Interviewer: What is the target?

Designer: It is the U-box domain of LubX, an E3 ubiquitin-protein ligase from Legionella pneumophila. The site spans parts of its helices, strands and connecting loops. All the structures and outcomes we discuss are computed predictions, with no experimental measurement behind them.

Interviewer: The target sequence is: EIPDIFLCPISKTLIKTPVITAQGKVYDQEALSNFLIATGNKDETGKKLSIDDVVVFDELYQQIKVYNFYRKRE

The starting design, a helical minibinder of 92 residues, is: SERELRRHIERILANPLELIRLKAAGASNAEIRRAIRRIDEAVRDAKRWIREEERAGRLSDEALVLVGQYDGIEDSWDKVRNLLLRGLEENQ

Predicted structure:
């Protein structure tokens, strides 16, 4: 199965583009953006979060790509 | 070789996993800073190793695709590190 850290807490699916918050939480970029729009900038626990305050976690993005690359070759 | 590249990637992946878990567990700022330093070292070591293998012509075509994506990782990691360090300062 897919490792926990590659799953978005909101979508419960494989992260396509990981973003990270200052608190160290990781989400899928699209899922988080849509969720924040729907909730008025509230994360899944109700705390304030703006999409402008997260950063693409490119190191993790490359790890997810590599994980999928090796998984598919098996 | 592809096996060695995979090992470097797995080591780098394990460090970010530990960082995320430490933050979730409420680890001290010192523990989190040490985990950040370990990621810095792992990224630097992997880049040095990749450059050596690339110069020597020992990387497969598939590995070269992955290496080509690596050049952006240092810049991205700098942004993530700075964000996380700001979060720690806000908690002090």
């Amino acid at each position: 199965e897919i490792p926990d850290i590659f799953l978005c807490p909101i979508s419960k699916t494989l992260i396509k583009t990981p973003v990270i918050t200052a608190q160290g939480k990781v989400y899928d970029q699209e899922a988080l953006s849509n969720f924040l729009i729907a909730t008025g900038n509230k994360d899944e626990t109700g705390k304030k979060l703006s999409i402008d305050d997260v950063v693409v976690f490119d190191e993790l993005y490359q790890q997810i790509k590599v994980y999928n690359f090796y998984r598919k070759r098996e | 070789s592809e096996r060695e590249l995979r090992r470097h990637i797995e080591r780098i992946l394990a460090n970010p996993l530990e960082l995320i878990r430490l933050k979730a567990a409420g680890a001290s700022n010192a523990e989190i800073r040490r985990a950040i330093r370990r990621i810095d070292e792992a990224v630097r070591d992997a880049k040095r190793w990749i450059r050596e293998e690339e110069r020597a012509g020992r990387l497969s075509d598939e590995a070269l695709v992955l290496v080509g994506q690596y050049d952006g990782i240092e810049d991205s990691w700098d942004k993530v590190r700075n964000l996380l360090l700001r979060g720690l300062e806000e908690n002090q």

What does Q69→L do in the binder's third helix?

Designer: The starting design has no reliable placement on the target, so Q69 has no contacts to assign. With leucine, predicted affinity stays about the same, and the placement remains uncertain.

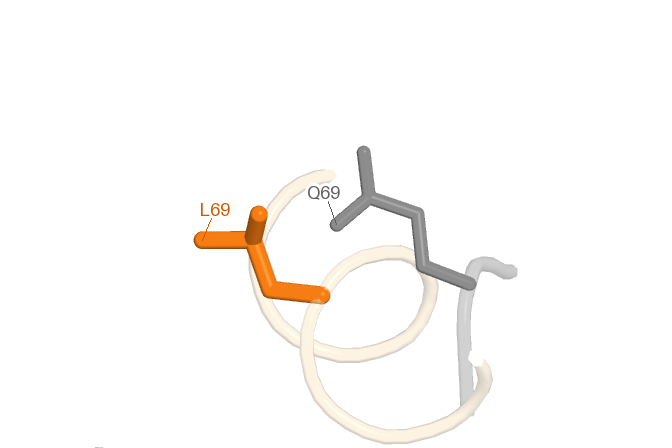
Q69→L is shown with the old binder laid onto the new pose, the old side chain gray and the new one orange, while target residues, blue in other close-ups, are too distant to draw. Each close-up shows one of several predicted models, with close polar atoms joined by dashes; the text counts only contacts that most of the models share.

Interviewer: And L17→W, in the first helix?

Designer: L17 has no known partner either. Predicted affinity is essentially unchanged, and the larger aromatic side chain does not settle the binder.

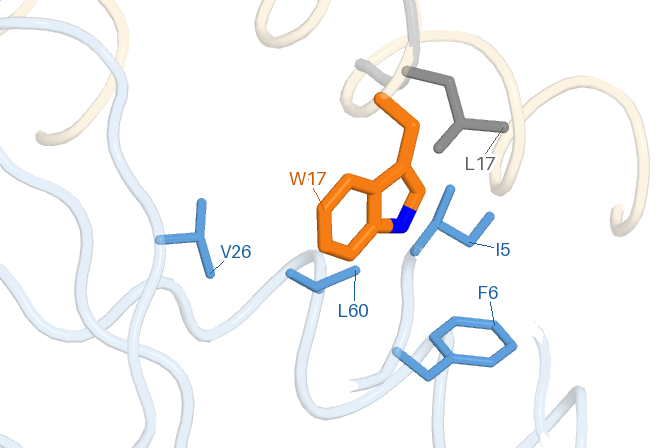
L17→W is shown with target I5, F6, V26 and L60.

Interviewer: What about E2→W together with R6→L?

Designer: These replace charged residues early in the first helix, neither with a defined contact. Predicted affinity holds level, and the docking stays unresolved.

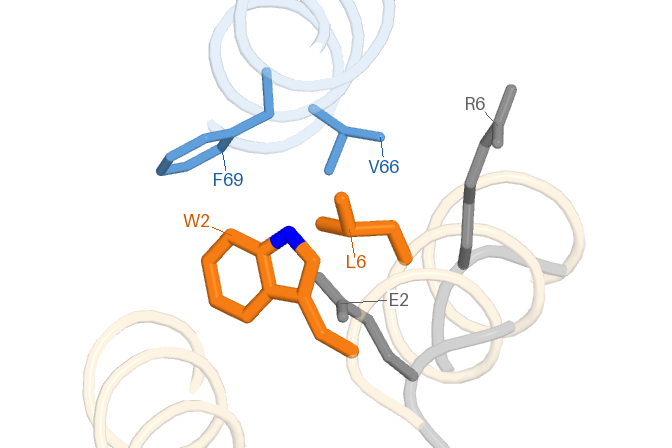
E2→W and R6→L appear with target V66 and F69, with the old binder laid onto the new pose.

Interviewer: How does the variant with E62→F and L84→F fare?

Designer: Both sit in the third helix, without established partners. Predicted affinity decreases. With no dependable structure of the complex, I cannot say why, or which substitution is responsible.

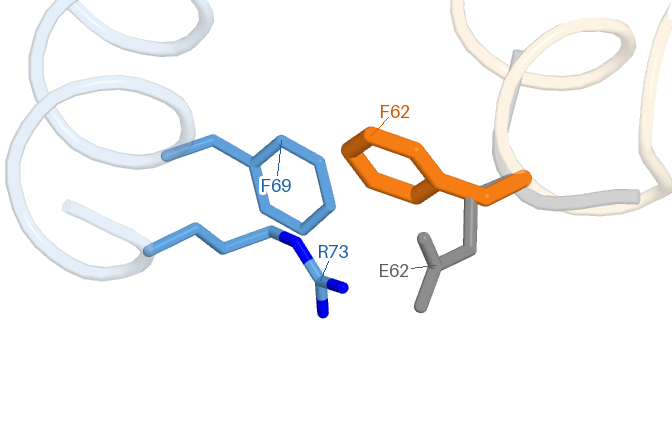
E62→F appears with target F69 and R73, with the old binder laid onto the new pose.

Interviewer: What happens with G87→A?

Designer: G87 lies late in the third helix, its contacts unknown. Alanine decreases predicted affinity, and there is still no trustworthy interface to explain it.

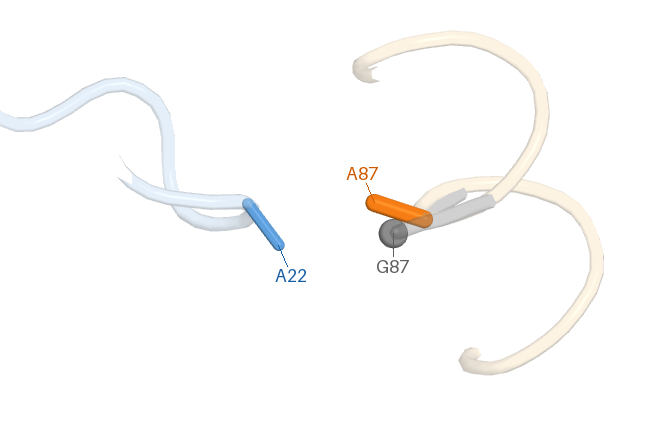
G87→A is shown with target A22.

Interviewer: And E2→S?

Designer: This removes a negative charge that has no assigned partner. Predicted affinity hardly moves, and the binder's position remains in doubt.

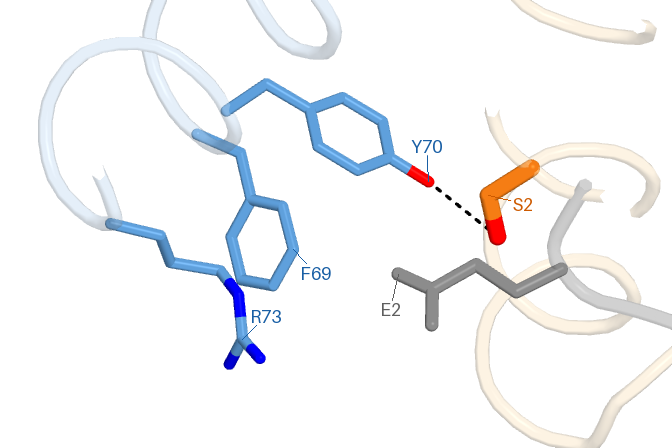
E2→S is shown with target F69, Y70 and R73.

Interviewer: What about E62→Q with W77→R?

Designer: Neither third-helix residue can be placed against the target. The pair decreases predicted affinity. The docking is again uncertain, and their effects cannot be separated.

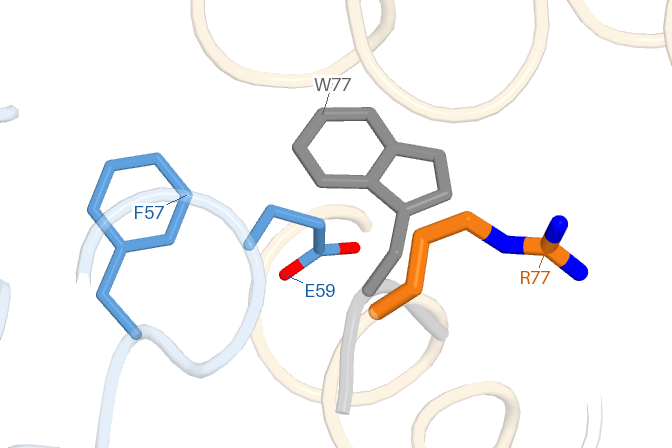
W77→R is shown with target F57 and E59.

Interviewer: How does V80→M fare?

Designer: V80, also in the third helix, has no clear partner. Predicted affinity remains much the same, and the longer, more flexible methionine leaves the placement unsettled.

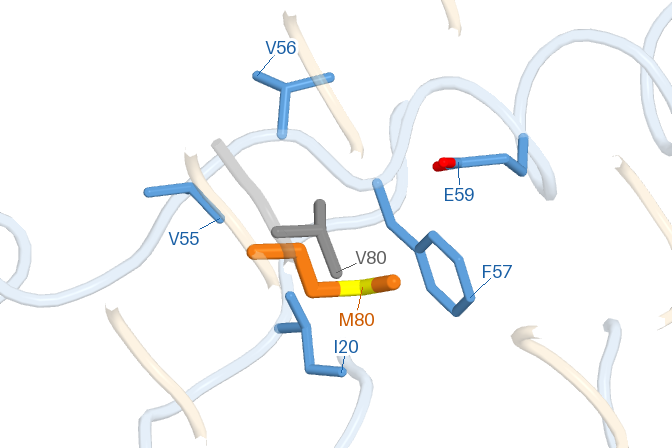
V80→M is shown with target I20, V55, V56, F57 and E59.

Interviewer: What does I73→L do?

Designer: The working design is still the starting sequence, where I73, in the third helix, has no defined contacts. Predicted affinity increases greatly, and this variant becomes the working design. The binder now docks convincingly, with L73 against target D58 and E59. Leucine branches farther from the backbone than isoleucine and suits helices better, so it may let this helix seat against the target.

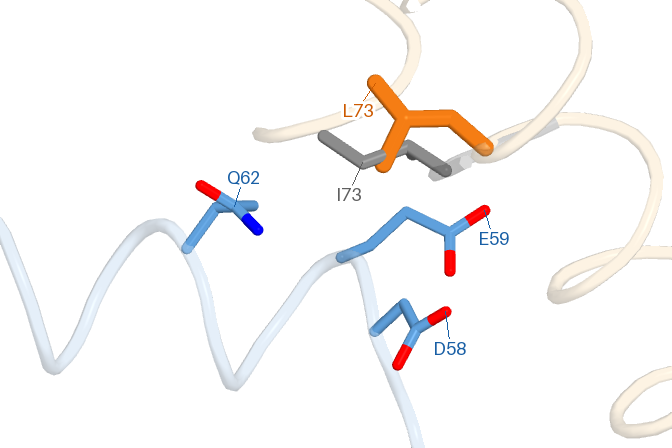
I73→L is shown with target D58, E59 and Q62.

Interviewer: And its neighbor, G72→Q?

Designer: G72 makes no consistent contact with the target. Predicted affinity is about level, so glycine stays. Glutamine finds no lasting partner either, which probably explains the indifference, although some first-helix contacts shift.

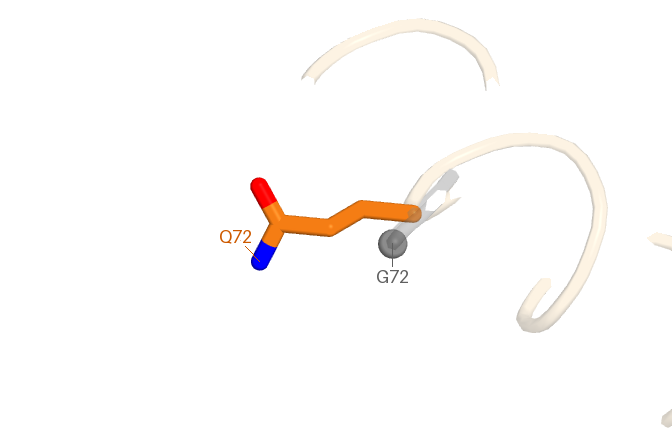
G72→Q is shown, with no target residue close enough to draw.

Interviewer: What about S76→K?

Designer: S76, in the third helix, rests against target D58 and hydrogen-bonds to its backbone and to target E59. Predicted affinity decreases sharply, and serine is kept. Lysine forms a salt bridge with D58, but the hydrogen bonds disappear. Binder L13 leaves target E59 and Q62, and binder P16 leaves target F57, while binder E2 and R6 reach target R73 and Y70, respectively. The long side chain may tilt the binder, costing more than the charge pairing repays.

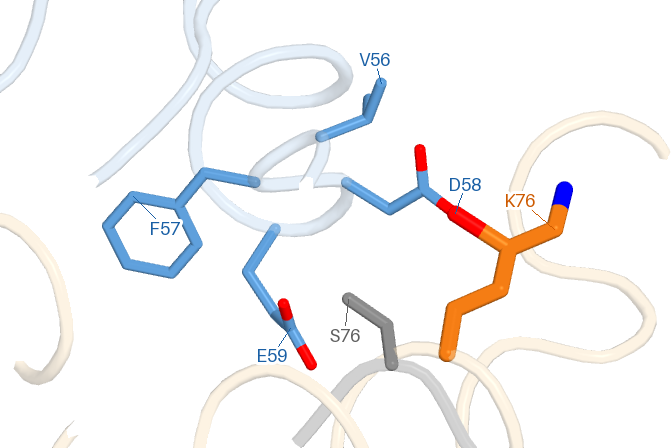
S76→K is shown with target V56, F57, D58 and E59.

Interviewer: What happens with P16→Y?

Designer: P16, in the first helix, sits against target F57 and E59. There is a large decrease in predicted affinity, so the working design stands. With tyrosine, the binder loses its reliable placement. The ring is probably too bulky for such a close approach.

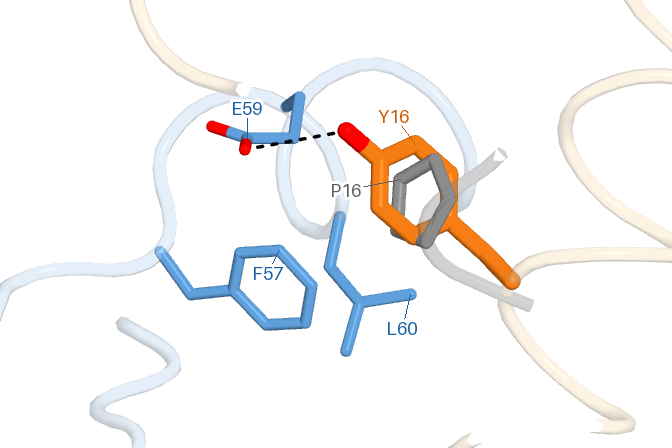
P16→Y is shown with target F57, E59 and L60.

Interviewer: And L13→H, a turn earlier?

Designer: L13 lies against target E59 and Q62, and its backbone hydrogen-bonds to target Q63. Predicted affinity decreases steeply, so leucine stays. Histidine keeps the backbone bond and touches Q63, but gives up E59 and Q62. Despite new contacts along the first helix, binder S76 loses its hold on target D58 and E59. A flat, polar ring may fit the carbon portions of E59 and Q62 less well, shifting both contacting helices.

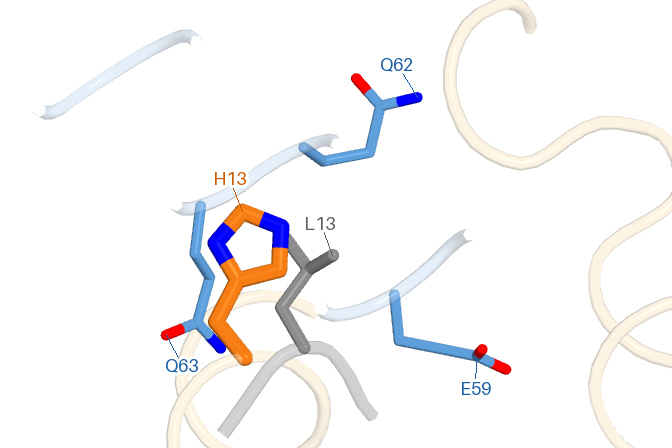
L13→H is shown with target E59, Q62 and Q63.

Interviewer: How does L17→H with L83→Q fare?

Designer: L17 touches target I5, L60 and Q63, while L83, in the third helix, covers target I20, T21, A22 and V55. Together the substitutions greatly decrease predicted affinity, and neither is kept. The docking becomes uncertain again. Polar side chains likely suit these mostly hydrophobic patches poorly, though I cannot divide the blame between them.

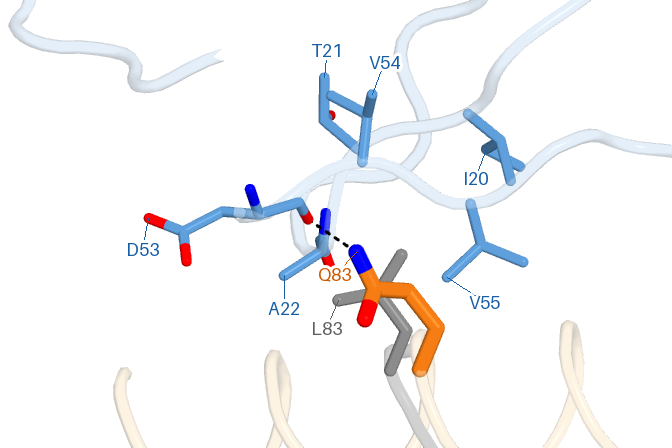
L83→Q is shown with target I20, T21, A22, D53, V54 and V55.

Interviewer: What about P16→A with E52→R?

Designer: P16 still meets target F57 and E59, whereas E52, in the second helix, has no regular target contact. Predicted affinity increases, and both substitutions enter the working design. A16 keeps proline's partners, and R52 does not engage the target. Binder I12 now touches target E59, binder L13 adds packing with target Q63, and binder L17 reaches target F6. Meanwhile, target E59 loses its hydrogen bonds with binder S76 and the backbone of binder W77, and binder I20 leaves target V26. Alanine stays small and restores the backbone hydrogen-bond donor that proline lacks, which may help the helix settle. However, neither substitution appears alone, so the charge reversal could also contribute.

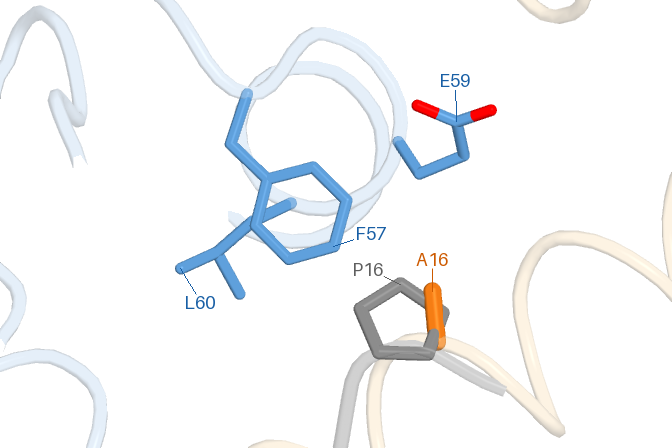
P16→A is shown with target F57, E59 and L60.

Interviewer: And K23→I?

Designer: Binder K23, in the first helix, hydrogen-bonds to the backbone of target Q23 and leans on target G24. The substitution increases predicted affinity and is carried forward. Isoleucine loses the hydrogen bond but stays against G24, and binder I20 regains target V26. A compact hydrophobic side chain may be easier to bury here than a charged one.

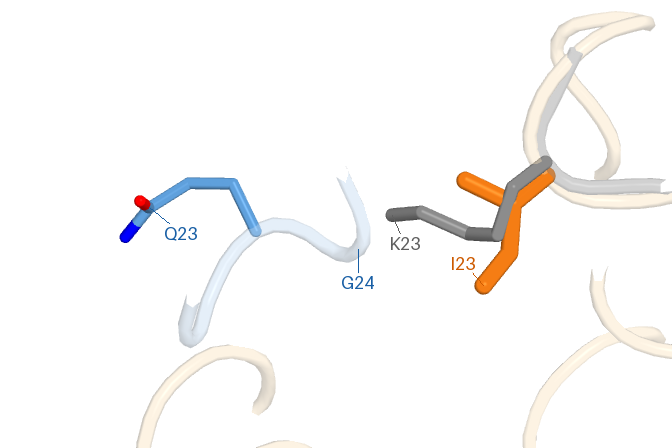
K23→I is shown with target Q23 and G24.

Interviewer: Which design comes out best overall?

Designer: The one carrying P16→A, K23→I, E52→R and I73→L. Its predicted affinity is far above that of the start, and its interface is modelled with confidence. Its sequence is: SERELRRHIERILANALELIRLIAAGASNAEIRRAIRRIDEAVRDAKRWIRREERAGRLSDEALVLVGQYDGLEDSWDKVRNLLLRGLEENQ

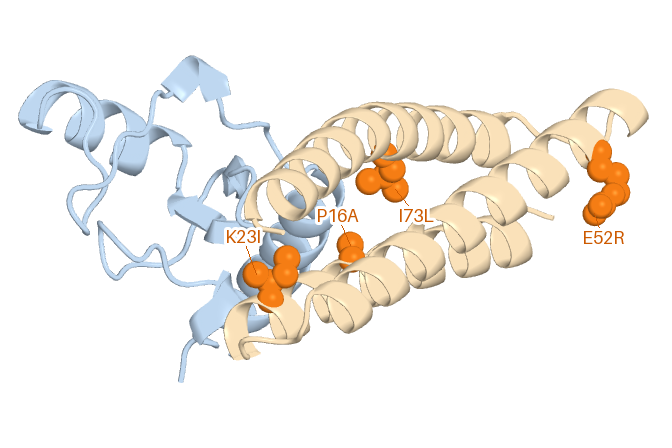
The final complex shows the target in pale blue and the binder in pale orange, with side chains that differ from the start as orange spheres.

Interviewer: What does this target want from a binder?

Designer: The predictions favor two helices presenting a largely hydrophobic face around target F57. On the binder's first helix, they favor leucine at 13 against target E59, Q62 and Q63, a small residue at 16, and isoleucine over lysine at 23. Binder L17 and I20 between them cover target I5, F6, V26 and F57.

On the third helix, leucine rather than isoleucine at 73 brings the largest predicted gain, and position 76 appears to suit a small residue that can hydrogen-bond to the target backbone at V56 and D58. Binder W77, V80, L83 and L84 cover the patch around target I20, V55 and F57, although their individual contributions are not established.

The predictions argue against bulk at 16, histidine at 13, polar residues at 17 and 83 together, and lysine at 76, even though it faces an acidic part of the target.